# Changing a nanobody against a SPOR domain-containing protein

The target is a SPOR domain-containing protein from Sphingomonadales: MDITKIEVPRERNEPVSPPPTLAHPARHWVQVATGKDISALAFDWRRIARKADKLLDGKGPFTTPWVEANRLLAGPYDTASAARLVVNQLKENGIDSFTFTSDAGQEIAPLD

The starting nanobody, numbered sequentially rather than by an antibody scheme: QVQLVESGGGLVQAGGSLRLSCAASGRTISDYMVGWFRQAQGKEREFVATIMPGGSFIYYTNSVKGRFTISRDDATNTVYLQMNSLKPEDTAIYYCAATDEFDANYLFRPENYKYWGQGTQVTVSS

A model of the two together, with the target as the first chain:
């Protein structure tokens, strides 16, 4: 390895970047379940959303791979505080959940 | 303030079983996520298993899946780790730890857990 070479990110590009068009940007989420079987997670979502008394309306379901399983996510939320508020509200409905912050570029897919 | 005391460690032959207990006092653990960590000689503390309040979420590190079972008994304020099919590489000091911070990014990190026991030694001989 050439020790005189420093890896410096090149930030100079041609003048115009495309506008951001991400449907689900790397943001804040609420993890409500985990499971290996994607179709079982769809049933889990319906059960959890019903118990959540509209707290999760319009917020999912989404999945992302995690280790050898998948996270079941509600979101996205604009801030970590917004996600934490939902976690606290779900707990009042007897639903345990976690805050989760995705990395930039992490693949998060709707669960249809 | 949660105080945690592990017990049930000892010397066991490879292929054997042990059941670790984590007895809590000071507060009920019913609102806490409780995990087990272990530290082998000369290594960093590593995640083993964790269990959410009410048992709604359980996770194991890959090397123990199918062999170890975490459980909780909120009535006796105790969390257990049943360790079956033990291998020499399972030799370590085992710690239980508790947290009321539920962040999925840090489930496996020792720094997410606020309260720690003093540990119990598990030694698995060939």
């Amino acid at each position: 390895m050439d020790i005189t070479k420093i890896e410096v990110p090149r930030e100079r590009n041609e003048p115009v970047s495309p506008p951001p068009t991400l449907a689900h940007p790397a943001r804040h989420w609420v993890q409500v379940a985990t499971g290996k079987d994607i179709s079982a997670l769809a049933f889990d979502w319906r059960r959890i959303a019903r118990k959540a008394d509209k707290l999760l309306d319009g917020k999912g379901p989404f999945t992302t791979p995690w280790v050898e399983a998948n996270r079941l996510l509600a979101g996205p939320y604009d801030t970590a505080s917004a996600a934490r508020l939902v976690v606290n509200q779900l707990k009042e409905n007897g639903i345990d959940s976690f805050t989760f912050t995705s990395d930039a570029g992490q693949e998060i897919a709707p669960l249809d | 303030q949660v105080q945690l005391v592990e017990s049930g460690g000892g010397l066991v032959q490879a292929g054997g079983s042990l059941r670790l207990s984590c007895a809590a006092s000071g507060r009920t653990i019913s609102d806490y996520m409780v995990g087990w960590f272990r530290q082998a000689q000369g290594k960093e503390r590593e995640f083993v298993a964790t269990i959410m309040p009410g048992g709604s979420f359980i996770y194991y590190t890959n090397s123990v899946k199918g062999r170890f079972t975490i459980s909780r008994d909120d009535a006796t304020n105790t969390v257990y780790l049943q360790m079956n099919s033990l291998k020499p590489e399972d030799t370590a000091i085992y710690y239980c730890a508790a947290t009321d911070e539920f962040d999925a990014n840090y489930l496996f990190r020792p720094e997410n857990y606020k309260y720690w026991g003093q540990g119990t030694q598990v030694t698995v001989s060939s």

Every structure and effect reported here was computed, not measured.

## Trial 1: M33N+G54T+F102Q

M33N+G54T+F102Q was predicted to weaken binding. In CDR2, T54 added hydrogen bonds to target G94 and D96. In CDR3, Q102 kept the hydrogen bonds to target T99 but traded the aromatic contact with target F98 for contacts with R84 and N88. CDR1 position 33 lost its faint touch on that F98, while binder A104 and N105 let go of target F100 and T101. These losses may have outweighed the gains.

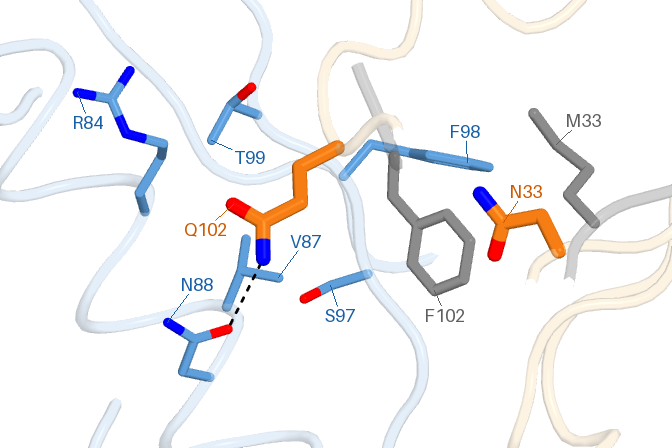
F102Q and M33N near target N88, F98 and T99, with old side chains gray, new ones orange and target residues blue. Only one of the repeated predictions is pictured each time, with dashes for its possible hydrogen bonds; the discussion ignores those that don't recur across predictions.

## Trial 2: M33N

Alone, M33N was computed to be strongly unfavorable, and the nanobody could no longer be placed reliably. The methionine had only grazed target F98, so its contacts did not explain so large an effect.

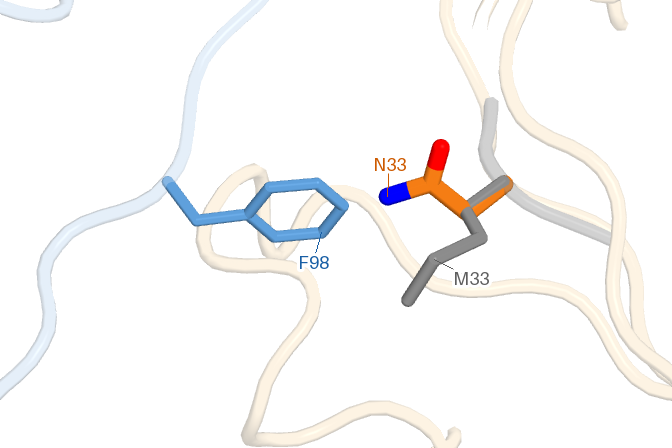
M33N near target F98, laid onto the earlier pose.

## Trial 3: M33N+F102Q+A104I

With M33N+F102Q+A104I, the nanobody was predicted to bind far more weakly. Binder F102 and A104 had both leaned on target F98 and paired their backbones with T99. No dependable complex emerged to show what their replacements did.

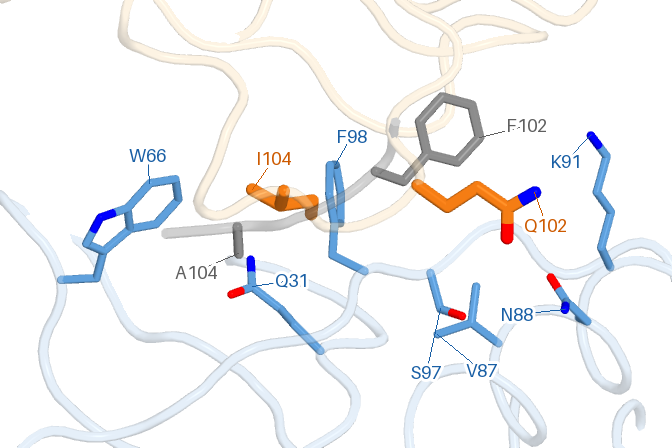
A104I and F102Q near target Q31, W66 and F98, laid onto the earlier pose.

## Trial 4: P53A+D103E+N105S

P53A+D103E+N105S was predicted to weaken binding sharply, leaving the pose uncertain. Binder P53 and D103 had been marginal contacts, whereas N105 had touched target F100 and hydrogen-bonded to the T101 backbone. Serine may have been too short for that role, though the changes could not be separated.

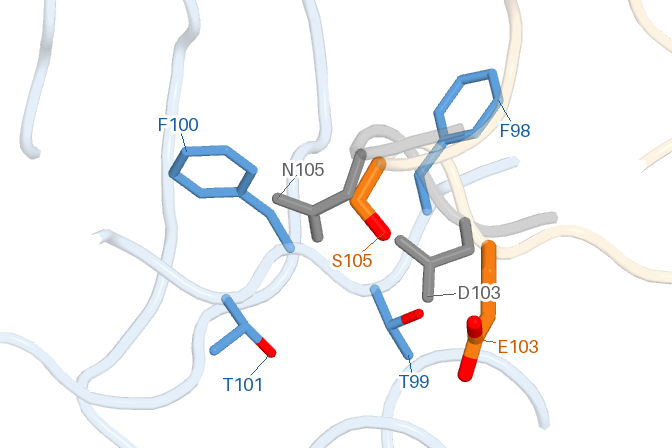
N105S and D103E near target F98 through T101, laid onto the earlier pose.

## Trial 5: D31G+S56T+F108Q

D31G+S56T+F108Q was computed to be highly unfavorable, with no trustworthy pose. It removed an acid near target K91, branched the serine that hydrogen-bonded to target D96, and replaced a ring resting against target W66 with a polar amide. Any of these could have contributed.

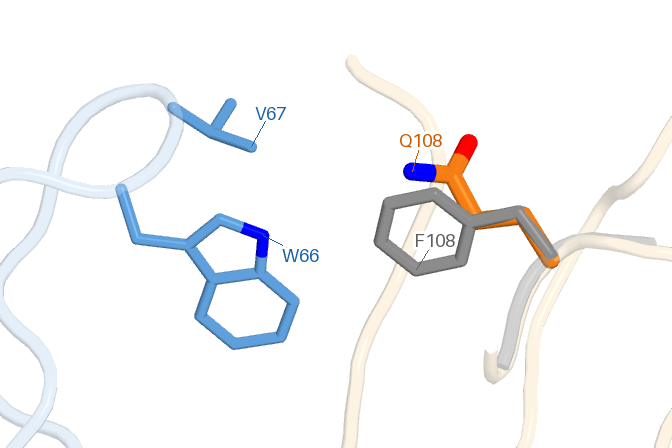
F108Q near target W66 and V67, laid onto the earlier pose.

## Trial 6: M52S+F57M+N105D

M52S+F57M+N105D was predicted to strengthen binding and became the working design. In CDR2, the small S52 hydrogen-bonded to target D96, as did the backbone of binder residues 54 to 56. Where F57 had touched target W66 and F98, the flexible M57 lay across V32, A33, D96, S97 and F98.

In CDR3, D105 gave up the asparagine's contacts for a salt bridge with target R71, and A104 lost its packing. Better polar pairing and a closer CDR2 fit plausibly paid for those losses, but no single change could be credited.

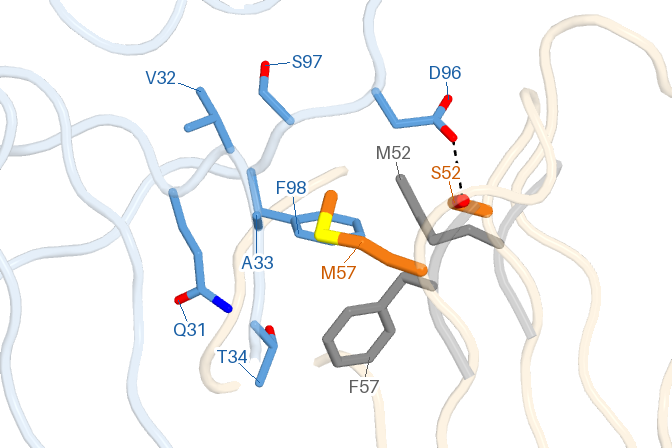
F57M and M52S near target V32, A33, D96 and F98.

## Trial 7: D103Y

The D103Y variant was predicted to bind much more weakly, and its placement was unresolved. In the working design, this CDR3 aspartate hydrogen-bonded to target T99. A bulky ring may have broken that bond or disturbed the neighboring backbone pairing.

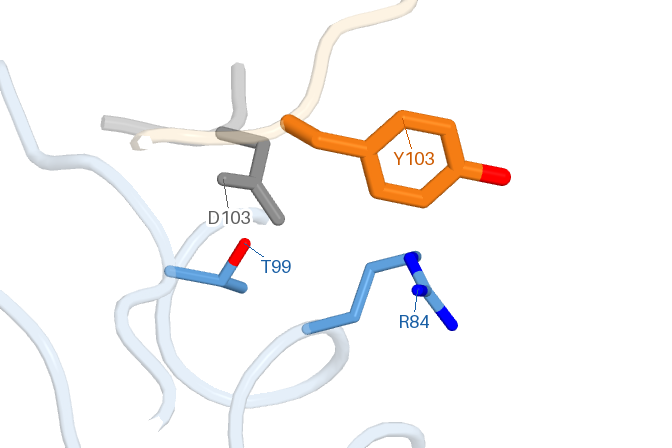
D103Y near target R84 and T99, laid onto the earlier pose.

## Trial 8: P53L+G55S+L107H

P53L+G55S+L107H was computed to be very unfavorable and gave no convincing complex. Binder P53 and G55 sat in the turn beside target D96, whose shape may have depended on proline and glycine. Histidine also put a more polar group where L107 had met target F98.

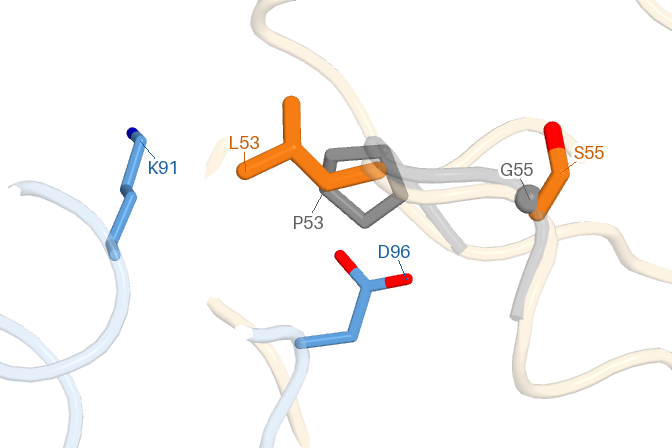
P53L and G55S near target K91 and D96, laid onto the earlier pose.

## Trial 9: S56L+F102G+L107R

S56L+F102G+L107R was predicted to weaken binding greatly, and no pose was well supported. The set removed a hydroxyl bonded to target D96, deleted the ring touching target V87 and F98, and swapped a leucine beside that F98 for a charge. Both polar and hydrophobic contacts probably suffered.

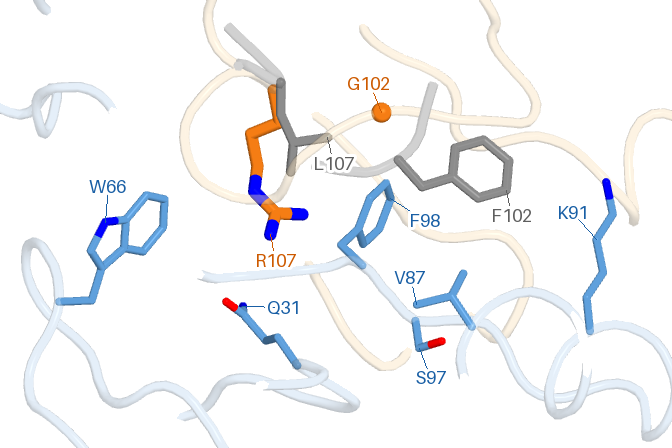
F102G and L107R near target W66, V87 and F98.

## Trial 10: Y59R

Y59R was computed to be strongly unfavorable, with the docking left in doubt. This CDR2 tyrosine had hydrogen-bonded to target T34 while nestling against W66 and F98. Arginine can donate hydrogen bonds, but its charged, flexible chain was probably a poor substitute among those rings.

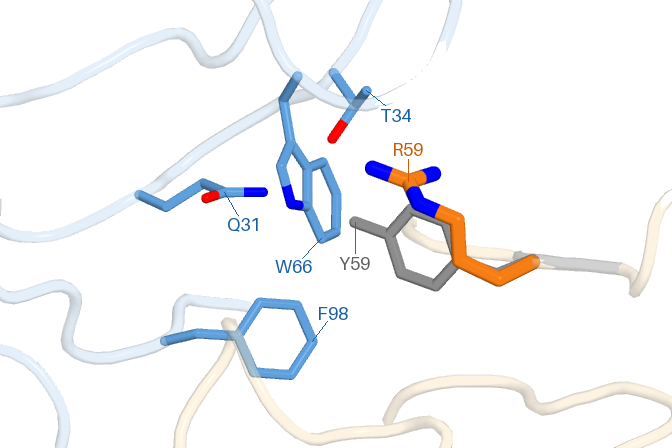
Y59R near target T34, W66 and F98, laid onto the earlier pose.

## Trial 11: G54T

With G54T alone, the nanobody was predicted to bind more tightly, and the change joined the working design. Threonine kept glycine's backbone hydrogen bond to target D96 and added another bond and some packing there. Binder G55 and S56 lost their backbone bonds to that aspartate, but a hydroxyl beside the carboxylate apparently more than compensated. The same change had been part of the unfavorable set in trial 1.

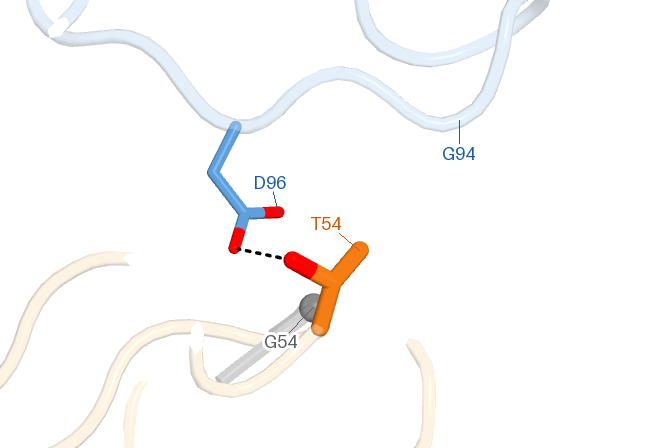
G54T near target G94 and D96.

## Trial 12: M33N+F102Q+A104I

On this working design, M33N+F102Q+A104I was predicted to strengthen binding, and all three changes were carried forward. The pose shifted. Binder I104 kept alanine's backbone bond to target T99 and reached Q31, W66 and F98 with its larger hydrophobic side chain. Binder Q102 also held on to T99, exchanging target V87 and F98 for contact with R84 and a hydrogen bond to N88. Binder N33 touched target F98, as methionine had, and framework F47 picked up target I3.

The identical set had been strongly unfavorable in trial 3. Its value therefore depended on the changes adopted since, perhaps because they anchored the nanobody at target D96 and R71.

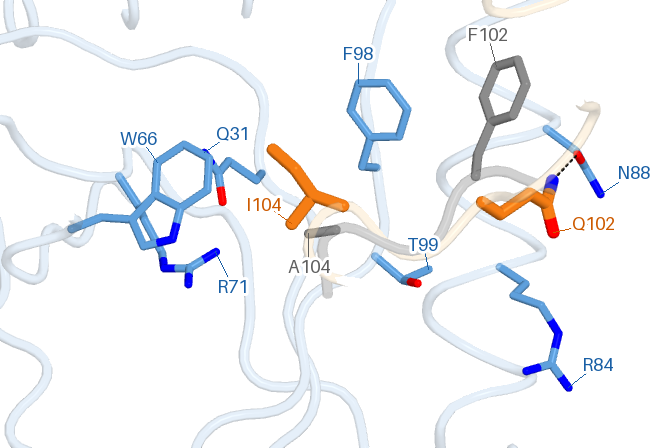
A104I and F102Q near target W66, N88, F98 and T99, with the old binder laid onto the new pose.

## Trial 13: D31E+P53R+F108W

D31E+P53R+F108W was predicted to weaken binding substantially, and the pose moved. Binder E31 lost the aspartate's contact with target K91, while R53 left target D96 and brought a positive charge close to that lysine. Binder W108 kept target W66 but lost I3 and I6. Charge repulsion and poorer packing were both plausible causes.

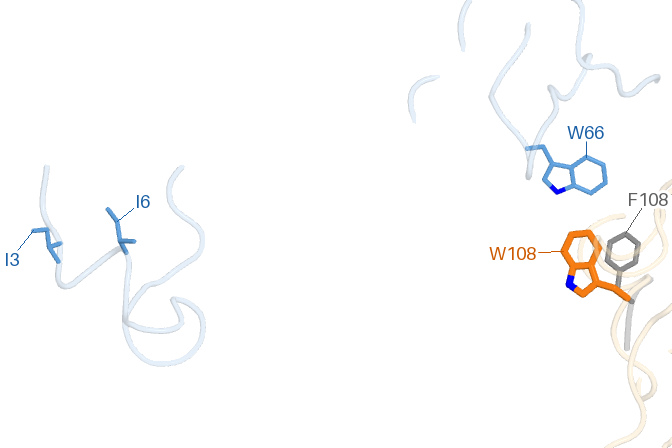
F108W near target I3, I6 and W66.

## Trial 14: I104R

I104R was computed to be heavily unfavorable. The arginine still lay against target W66 and F98, but it lost Q31 and the backbone bond to T99, and it sat near the like-charged target R71. The site seemed to suit a compact, uncharged side chain.

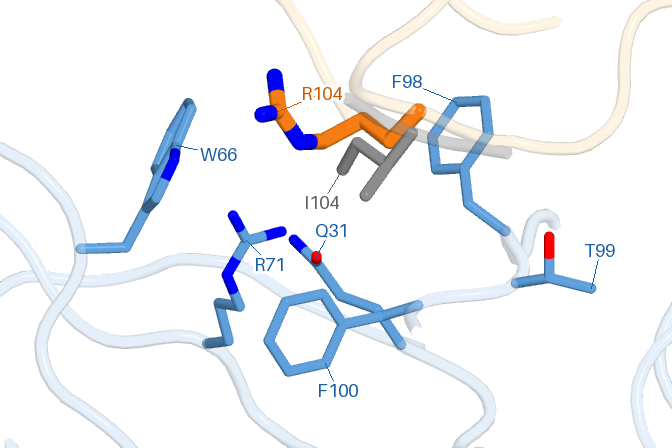
I104R near target W66, R71, F98 and T99.

## Trial 15: D103S+D105N+Y106L

The D103S+D105N+Y106L variant was predicted to bind more weakly. Binder position 103 remained marginal, but the neutral N105 lost the salt bridge to target R71 and contact with I6. Binder L106 no longer reached target V8 and P9. Those losses along CDR3 offered the likeliest explanation.

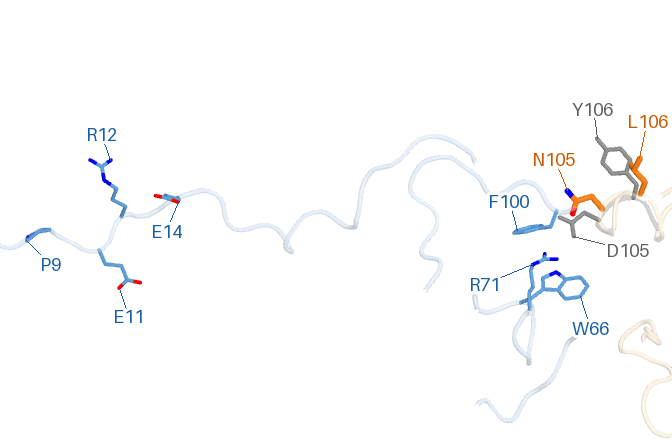
D105N and Y106L near target P9, R12 and R71.

## Trial 16: D31Y+N33S+M57E

D31Y+N33S+M57E was predicted to weaken binding severely, and no reliable pose was found. Binder D31 had touched target K91, and N33 had touched target F98. Binder M57 had covered a largely uncharged patch bordered by target D96, where glutamate risked both burying a charge and repelling the aspartate.

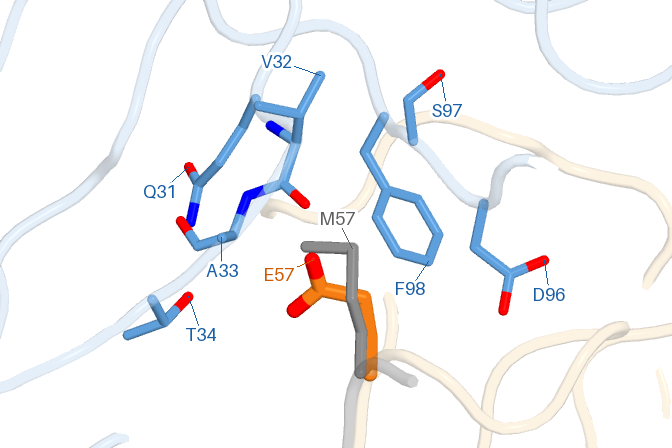
M57E near target V32, A33, D96 and F98, laid onto the earlier pose.

## Trial 17: I104L+Y106L+F108M

I104L+Y106L+F108M was computed to be unfavorable. Binder L104 kept target W66 and F98 but lost Q31 and the T99 backbone bond. Binder L106 made no lasting contact, and M108 held target W66 without I3 or I6. All three replacements were hydrophobic, which suggested that shape mattered too.

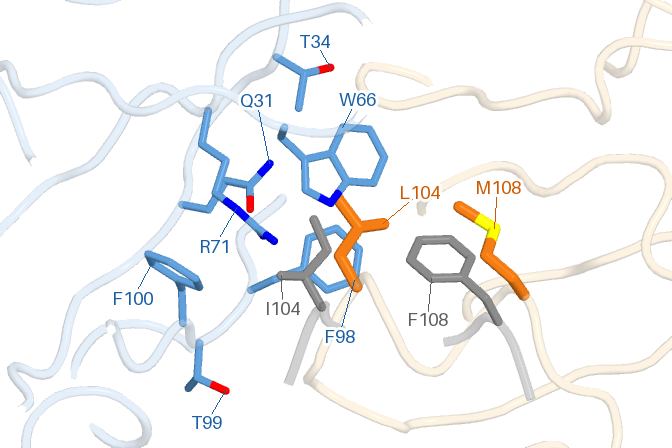
I104L and F108M near target Q31, W66, F98 and T99.

## The final design

The best design came from trial 12 and carried M33N+M52S+G54T+F57M+F102Q+A104I+N105D. It was predicted to bind far more tightly than the start, with a confidently modelled interface.

Final sequence: QVQLVESGGGLVQAGGSLRLSCAASGRTISDYNVGWFRQAQGKEREFVATISPTGSMIYYTNSVKGRFTISRDDATNTVYLQMNSLKPEDTAIYYCAATDEQDIDYLFRPENYKYWGQGTQVTVSS

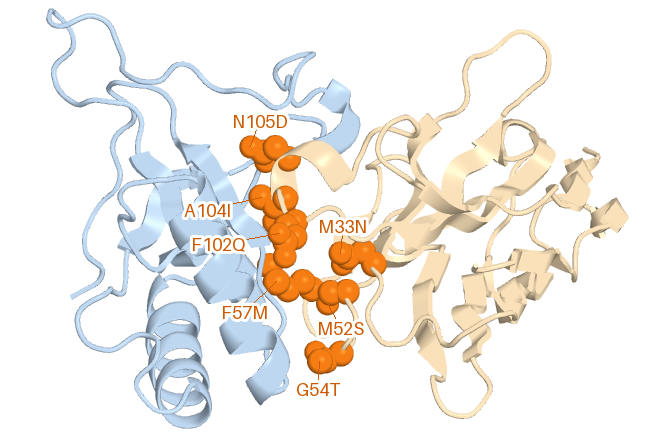
The final complex, with the target pale blue, the binder pale orange and side chains that differ from the start as orange spheres.

## What this target wants

The predictions favored hydrophobic cover for target W66 and F98, supplied by binder M57, Y59, I104, L107 and F108. Around target D96 they favored small hydroxyl side chains at binder 52, 54 and 56, in a turn retaining P53 and G55. In CDR3, the preferred arrangement paired the backbone of 102 and 104 with target T99, with glutamine at 102 reaching target N88 and an acid at 105 facing target R71. Aromatic rings at binder 106 and 108 extended the interface to the target's N-terminal segment.

The clearest things to avoid were arginine at binder 59 or 104 and tyrosine at 103, each strongly unfavorable alone. Evidence from combined changes also argued against a positive charge near target K91, an acid at binder 57 and loss of the rings at 106 and 108. Context mattered as well: M33N+F102Q+A104I was favored only once the CDR2 changes and N105D were in place.